# Substitutions in a nanobody against a FeoA family protein

Target, a FeoA family protein from Nitrobacteraceae: MTQIPHHNGHSHHQPILLGNARRGYRGVVQAIDPQRGTSSLQPVELESRLIELGFVEGAKVEVLHEGIIGRDPIAVRVDNITIAVRRREAMAVVLM

Starting nanobody: EVQLVESGGGLVQAGGSLRLSCVASGITISDHSLAWYRQPPGNERDWVATILDGDTIYADSVKGRFTVSRDNAKNTLYLQMNSLEPEDTATYYCWDLKRKIWGQGTLVTVSS

This is the structural model for those sequences.
């Protein structure tokens, strides 16, 4: 009986998503992928909102504070401005 | 024209309370993420709190003492400040993240 071992032996580099980042995390925005986010906004609108907040390629981000319930929303310094975003929407922000 | 106007600042003793208002025109505040910042004398503006879809998040230095709220009918954002300390002395600003505009500021002075 020949059986191929059922092991996920193929490693993939996982993207780092702002929505999973904990307080103290520092990163740089790689891209916005609105399909990774969950929002009441349509994907194009979510992307536009995140760009308006400063999440553009090369922007420096730092997670400064977390909300009390569910560590959500997060306060994120984007370059020199601190903003609040929900983790489910911040999943759209891909970091490098 | 979008405009944010802060008011309610003044002189208050340590341990006291004060409520600030930010009246908005040209935007509907329920559709926006709004924030309070403060600029202590001789220092940079520091983030204080943000309201996002009815939820609020605070800087650690003000948690438990400050509360953000809004009245959508009056298009007004509030900052209730309790248990004030001299370190809370600053000009307080309202900020609309989407339009990237500031109000003119209102001065709060907390005496010891």
């Amino acid at each position: 009986m020949t059986q191929i071992p059922h092991h996920n032996g193929h490693s993939h580099h996982q993207p780092i998503l702002l929505g999973n980042a904990r307080r103290g995390y520092r990163g740089v925005v790689q891209a916005i992928d609105p399909q990774r986010g969950t929002s009441s906004l349509q994907p194009v609108e979510l992307e536009s909102r995140l760009i308006e907040l400063g999440f553009v390629e090369g922007a420096k981000v730092e997670v400064l504070h977390e909300g009390i319930i569910g560590r959500d929303p997060i306060a994120v310094r984007v370059d020199n401005i601190t903003i609040a975003v929900r983790r489910r929407e911040a999943m759209a922000v891909v970091l490098m | 024209e979008v405009q944010l106007v802060e008011s309610g600042g003044g002189l208050v003793q340590a341990g006291g309370s004060l409520r600030l208002s930010c009246v908005a025109s040209g935007i509907t505040i329920s559709d926006h993420s709004l924030a309070w910042y403060r600029q202590p004398p001789g220092n940079e503006r520091d983030w204080v709190a943000t309201i996002l879809d009815g939820d609020t998040i605070y800087a650690d230095s003000v948690k438990g003492r400050f509360t953000v709220s809004r009245d959508n009918a009056k298009n007004t954002l509030y900052l209730q400040m309790n248990s004030l300390e001299p370190e809370d002395t600053a000009t307080y600003y309202c900020w609309d993240l989407k339009r990237k505009i500031w109000g003119q500021g209102t001065l709060v002075t907390v005496s010891s």

The site on the target includes strand residues H65, A75 and I81 to V85, helix residues E52 and L53, and loop residues R23, P73 and R86. The nanobody meets it with CDR2, CDR3 and part of its framework. Numbering runs sequentially along each chain, without an antibody scheme.

All structures and binding outcomes here are computed, not measured. Each mutant is made from the incumbent, the best design so far, and compared with it. Substitutions always belong to the binder.

## 1. S33T + L52I

Binder S33, in CDR1, has no lasting contact. Binder L52, in CDR2, rests against target P73, A84, V85 and R86, with a backbone hydrogen bond to R86. In which direction does predicted binding move?

Upward, and this mutant becomes the incumbent. Binder T33 still makes no lasting contact, while I52 keeps the old contacts except target A84. Binder L97 loses target I83. The contacts do not explain the gain, and neither substitution can be credited alone.

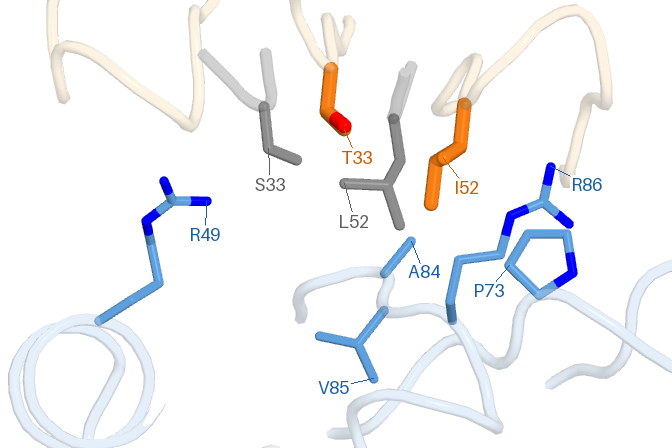
L52I and S33T with target R49, P73 and A84 to R86; old side chains are gray, new ones orange and target residues blue. Each close-up shows one of several predicted models, with close polar atoms joined by dashes; the discussion ignores those that don't recur across predictions.

## 2. T50A + I52M + I57N + Y58F

In CDR2, T50 meets target A84, I52 meets target P73, V85 and R86, I57 covers target H65 to G67 and P73 to A75, and Y58 grazes target H65. Are these substitutions tolerated without loss of predicted affinity?

No, it falls, and no reliable binding arrangement emerges. Putting polar asparagine in place of a broadly packed isoleucine is one plausible cause.

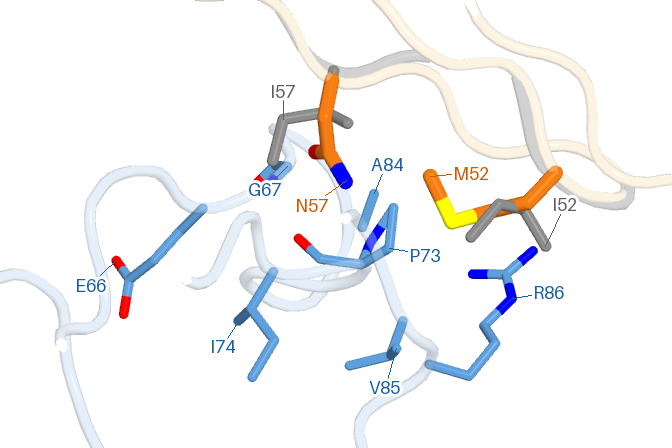
I57N and I52M, laid onto the incumbent's pose, with target E66, G67, P73, I74 and A84 to R86.

## 3. L97Q

Binder L97, in CDR3, leans on target L53. What does glutamine do to modelled binding?

It strengthens it greatly, and L97Q is carried forward. Binder Q97 touches target L53 and I83 and hydrogen-bonds to the backbone of target A84. Elsewhere, binder W102 gains target I81 and binder Y58 gains a backbone hydrogen bond to target H65, while some CDR2 contacts lapse. Glutamine probably succeeds because its stem preserves the packing while its amide satisfies a backbone group, which leucine cannot do.

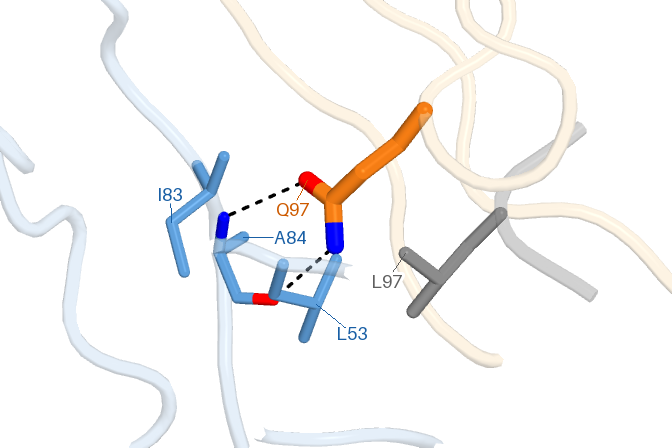
L97Q with target L53, I83 and A84.

## 4. I52M + D53Q + D55E + I57H

Binder I52 lies against target P73, A84 and V85, and binder I57 against target P73 and A75. Binder D53 and D55 form salt bridges with target R86. What is the predicted outcome?

A large reduction, with no dependable model of the complex. Removing a negative charge while reshaping both hydrophobic side chains may be too much, but the effects cannot be separated.

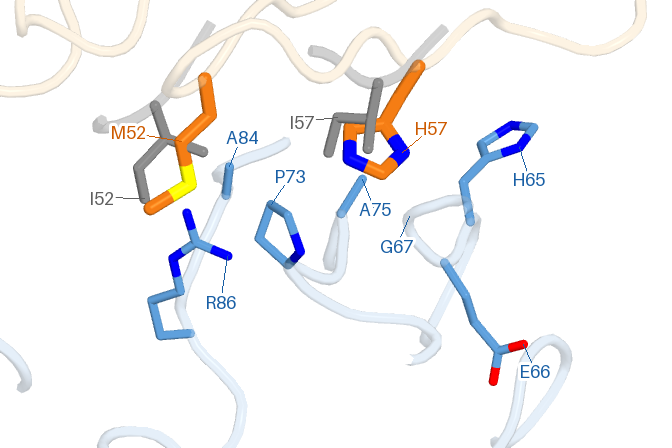
I57H and I52M with target H65 to G67, P73, A75, A84 and R86.

## 5. I52L + D53Y + Y58I + W95L

Binder I52 sits by target P73, A84 and V85, and D53 pairs with target R86. Binder Y58's backbone bonds to target H65, and W95, in CDR3, covers target I81 and I83. How should this mutant rank in predicted binding?

Far below the incumbent. Binder L52 loses target P73 and its backbone bond to target R86, Y53 finds no stable partner, and I58 and L95 only brush the target. Binder Y37 also leaves target I81. Losing both a salt bridge and tryptophan's broad surface probably accounts for much of the drop.

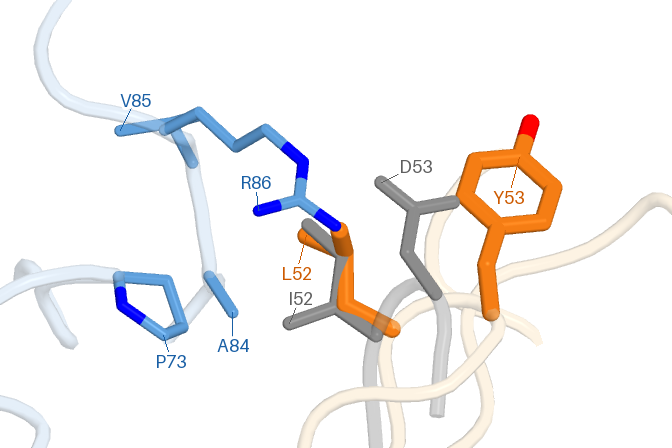
I52L and D53Y with target P73 and A84 to R86.

## 6. I52T + A59P

Binder I52 contacts target P73, A84 and V85, and A59, in CDR2, skims target H65. Would this mutant be expected to hold the target more firmly?

No, much less firmly. Binder T52 only brushes target P73 and R86, P59 still skims target H65, and binder T50 loses target A84. Threonine may be too small and polar for this patch, though proline could also distort the backbone.

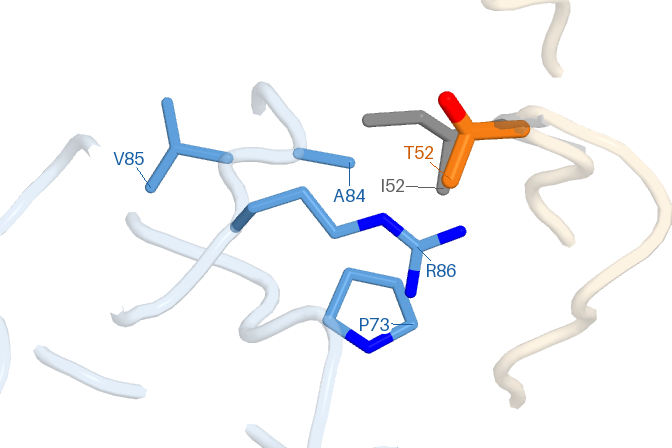
I52T with target P73 and A84 to R86.

## 7. Q97E

Binder Q97 touches target L53 and I83 and bonds to the backbone of target A84. Which way does computed binding go with glutamate?

Downward. The nanobody adopts a different pose, with E97 against target H65. Glutamate has nearly glutamine's shape, but it is charged and cannot donate a hydrogen bond, so it probably cannot occupy the same partly hydrophobic spot.

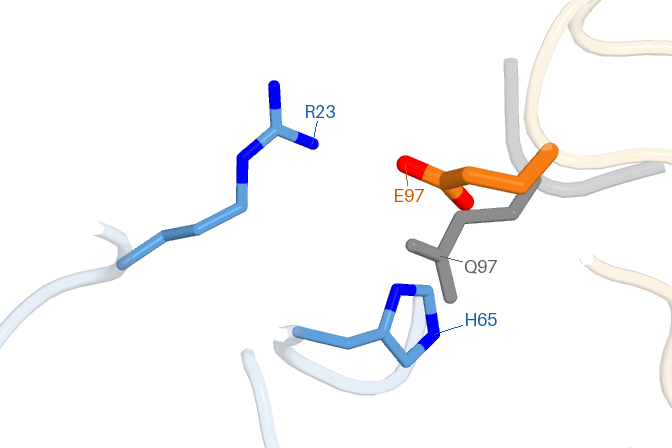
Q97E with target R23 and H65, the incumbent laid onto the mutant's pose.

## 8. Y58T

Binder Y58 hydrogen-bonds to target H65 through its backbone. Is threonine tolerated without loss of predicted affinity?

No, affinity is predicted to drop. That bond survives and binder D55 gains target P73, but binder I52 loses its backbone bond to target R86. The tyrosine ring may help shape CDR2, though the contacts do not show how.

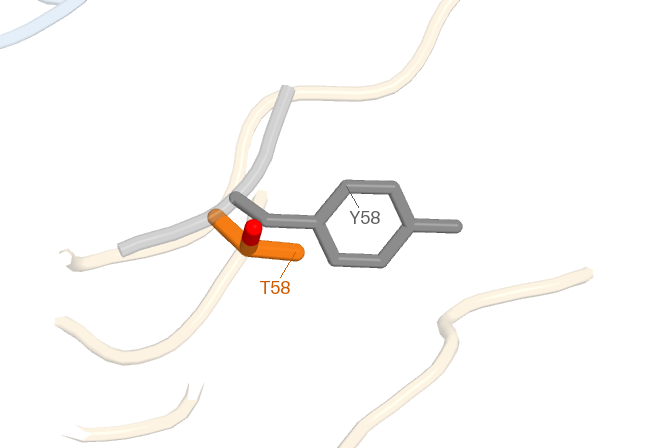
Y58T, with no target residue close enough to be drawn.

## 9. I52V + I57A + W95S + K100L

Binder I52 and I57 share the patch around target P73, W95 covers target I81 and I83, and K100, in CDR3, bonds to the backbone of target E52. What do these substitutions do to predicted binding?

They weaken it sharply, and the pose shifts. Binder V52 loses target A84 and V85, A57 retains only target P73, and S95 and L100 have no lasting contacts. The smaller side chains probably leave too much hydrophobic surface uncovered.

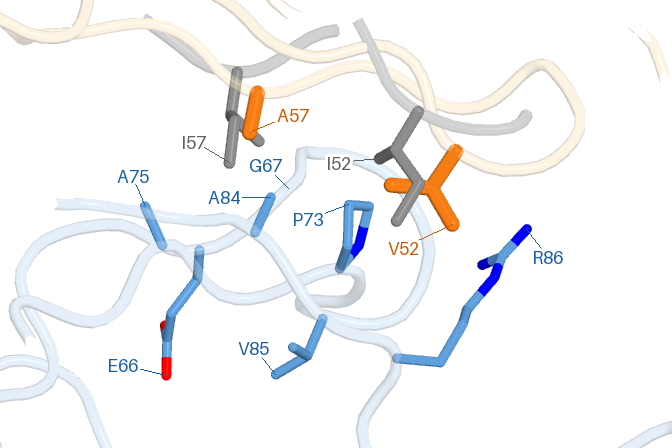
I52V and I57A with target E66, G67, P73, A75 and A84 to R86.

## 10. D53N

Binder D53 forms a salt bridge with target R86. What outcome is predicted for asparagine?

A reduction in binding. Binder N53 hardly reaches the arginine. Since size is almost unchanged, the missing negative charge is the likely cause.

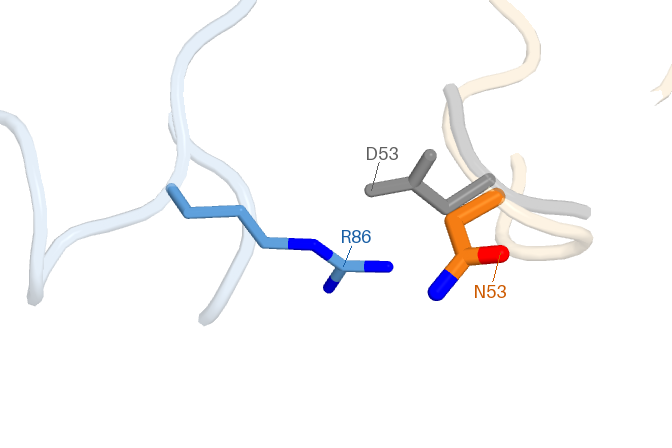
D53N with target R86.

## 11. D53E + G54E + D55S + A59T

Binder D53 and D55 pair with target R86, G54 has no lasting contact, and A59 skims target H65. Where does this CDR2 mutant rank in modelled binding?

Above the incumbent, which it replaces. Binder E53 forms salt bridges with target R86 and R88, while S55 touches target P73 and hydrogen-bonds to target R86. Binder E54 and T59 make only glancing contacts, and Y58 loses its backbone bond. Glutamate's longer reach may help, but the gain belongs to the whole set.

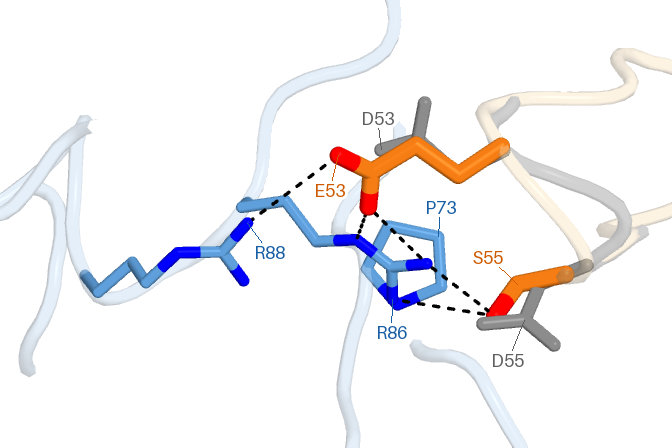
D55S and D53E with target P73, R86 and R88.

## 12. E53R

Binder E53 pairs with target R86 and R88. Would arginine be expected to give a firmer hold?

No, a far weaker one. The salt bridges vanish, and binder R53 puts a positive charge beside target R86. Attraction has probably become repulsion, consistent with the milder loss from neutral asparagine.

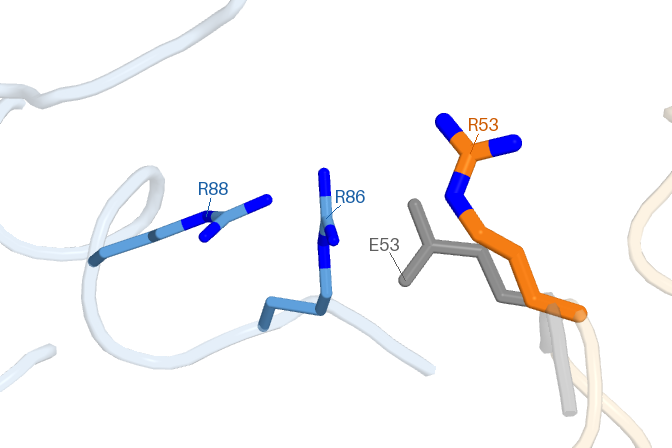
E53R with target R86 and R88.

## 13. T33V + T50F + I52E + Q97Y

Binder T33 grazes target A84, while T50 and I52 lie against it. Binder Q97 bonds to that residue's backbone and touches target L53 and I83. In which direction does predicted binding move?

Steeply downward, with no trustworthy pose. Aromatic rings may crowd the strand around target A84, and glutamate at binder position 52 would bring charge onto a hydrophobic patch.

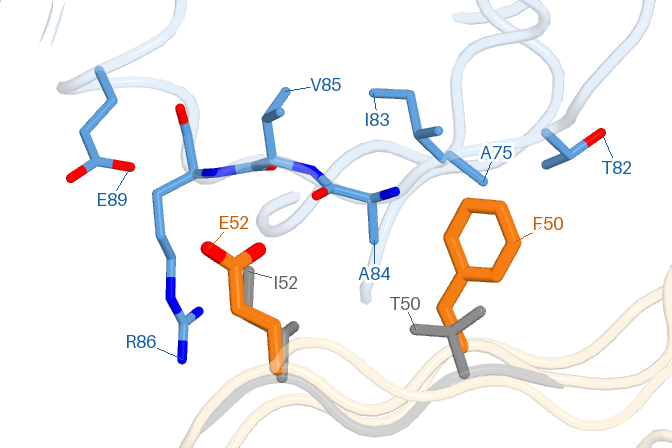
I52E and T50F, laid onto the incumbent's pose, with target A75, T82 to R86 and E89.

## 14. T33F + E53Y + Y58D + K100I

Binder T33 and Y58 graze target A84 and H65, respectively. Binder E53 pairs with target R86 and R88, and K100 bonds to the backbone of target E52. Does predicted affinity survive these substitutions?

No, it falls substantially, and the pose shifts. Binder F33 meets target A84, Y53 meets target P73 and R86, and I100 meets target R49, E52 and L53, while D58 has no stable partner. Binder W47, in the framework, loses target H65 and A75. The new contacts apparently cannot repay the lost salt bridges and displaced framework.

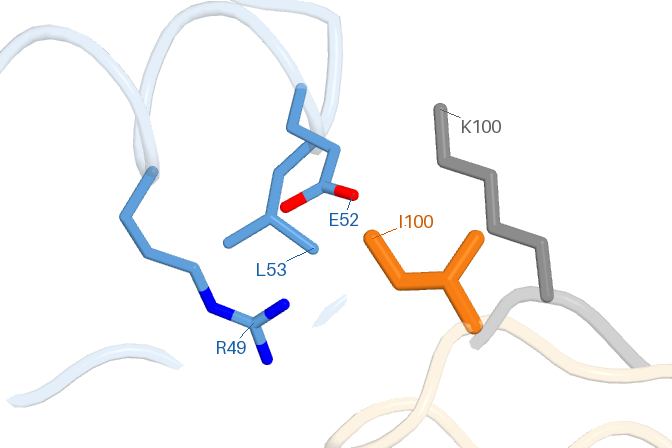
K100I with target R49, E52 and L53.

## 15. K100G

Binder K100 hydrogen-bonds to the backbone of target E52. What does glycine do to computed binding?

Nothing notable, and the incumbent stays. Binder G100 makes no lasting contact, so the lysine's bond seems to contribute little, perhaps because water can replace it.

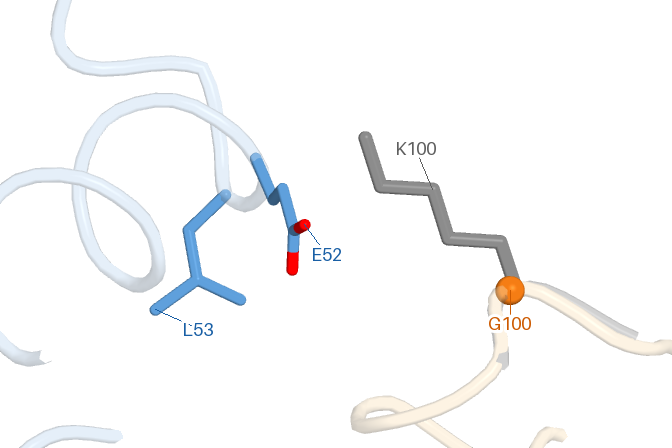
K100G with target E52 and L53.

## 16. T50S

Binder T50 rests against target A84. What is the predicted outcome of removing its methyl group?

An improvement, and T50S joins the incumbent. Binder S50 only brushes target A84, and binder I52 trades packing against target A84 for target R86. The extra room may let CDR2 settle more comfortably, although the contacts alone do not establish why.

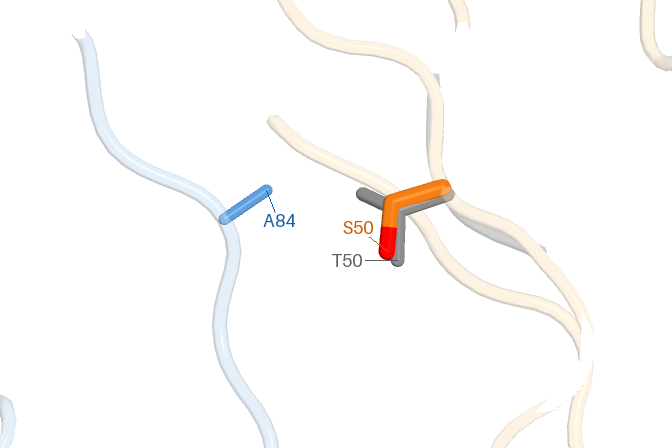
T50S with target A84.

## 17. T33Y + I52L

Binder T33 grazes target A84. Binder I52 lies against target P73, V85 and R86, with a backbone bond to R86. How does this mutant rank in predicted binding?

Below the incumbent. Binder Y33 hydrogen-bonds to target E89, and L52 adds target A84. However, binder Y37 and W102 lose target I81, and binder Q97 loses target I83. Gains on one side of the interface may come at the expense of hydrophobic packing on the other.

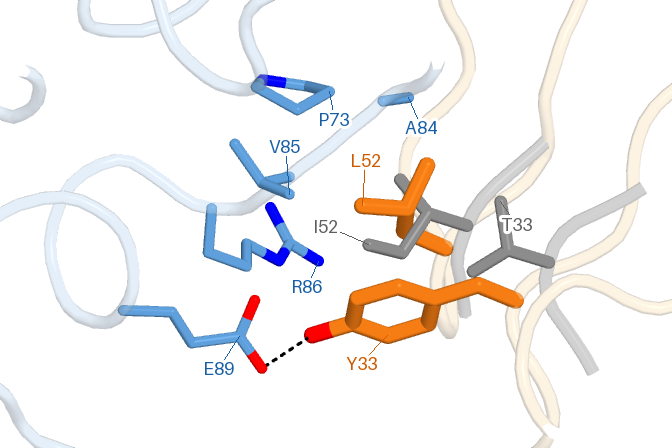
I52L and T33Y with target P73, A84 to R86 and E89.

## 18. I52P + S55A + I57T + K100Q

Binder I52 and S55 both touch target P73 and bond to target R86. Binder I57 covers target H65, E66 and P73 to A75, and K100 bonds to target E52. Would this mutant be expected to grip more firmly?

No, far less firmly, and its placement is uncertain. Since binder K100 appears dispensable, the CDR2 substitutions are likelier causes: proline constrains the backbone, alanine removes a hydroxyl, and threonine offers less hydrophobic surface.

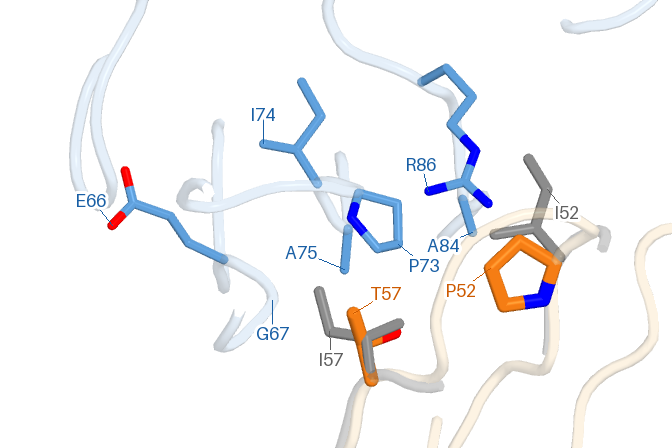
I57T and I52P, laid onto the incumbent's pose, with target E66, G67, P73 to A75, A84 and R86.

## 19. I57R + Y58L

Binder I57 covers target H65, E66 and P73 to A75, while Y58 grazes target H65. Which way does modelled binding go?

Sharply downward, with no convincing pose. A long, charged arginine probably fits poorly where isoleucine nestles, although losing the tyrosine may also contribute.

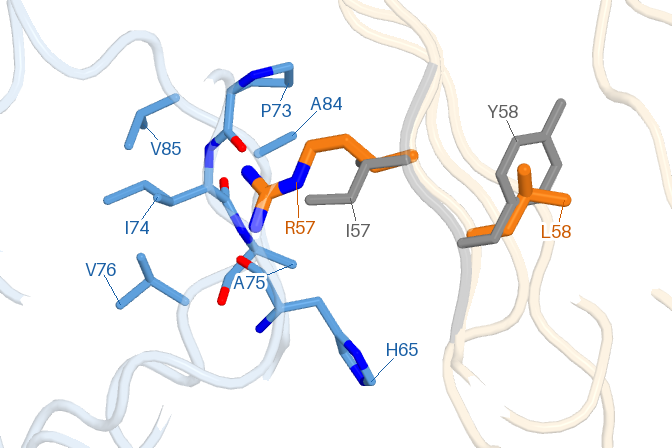
I57R and Y58L, laid onto the incumbent's pose, with target H65, P73 to V76, A84 and V85.

## What this target wants

The best design is mutant 16, carrying S33T + T50S + L52I + D53E + G54E + D55S + A59T + L97Q. It is predicted to bind far better than the starting nanobody, through a confidently modelled interface.

Its sequence: EVQLVESGGGLVQAGGSLRLSCVASGITISDHTLAWYRQPPGNERDWVASIIEESTIYTDSVKGRFTVSRDNAKNTLYLQMNSLEPEDTATYYCWDQKRKIWGQGTLVTVSS

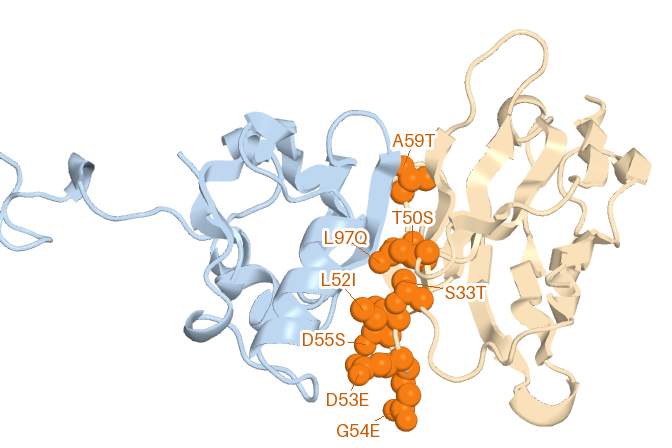
The final complex, with the target pale blue, the binder pale orange and side chains that differ from the start as orange spheres.

The predictions favor glutamine at binder position 97, where it packs against target L53 and I83 and bonds to the backbone of target A84. They also favor an acidic residue at binder position 53, facing target R86, and a small serine at binder position 50. Binder S55 adds a hydrogen bond to target R86, while K100 appears optional.

Hydrophobic cover comes from binder I52 and I57 around target P73, and from binder Y37, W95 and W102 over target I81. Binder W47 lies across target H65, A75 and T82, and binder D60 pairs with target R23. These look worth keeping, though none was changed alone.

The predictions argue against a neutral or positive residue at binder position 53, glutamate at 97 and threonine in place of Y58. More tentatively, they disfavor small, polar or charged replacements for the binder's isoleucines at 52 and 57, and new contacts that displace the packing over target I81 and I83.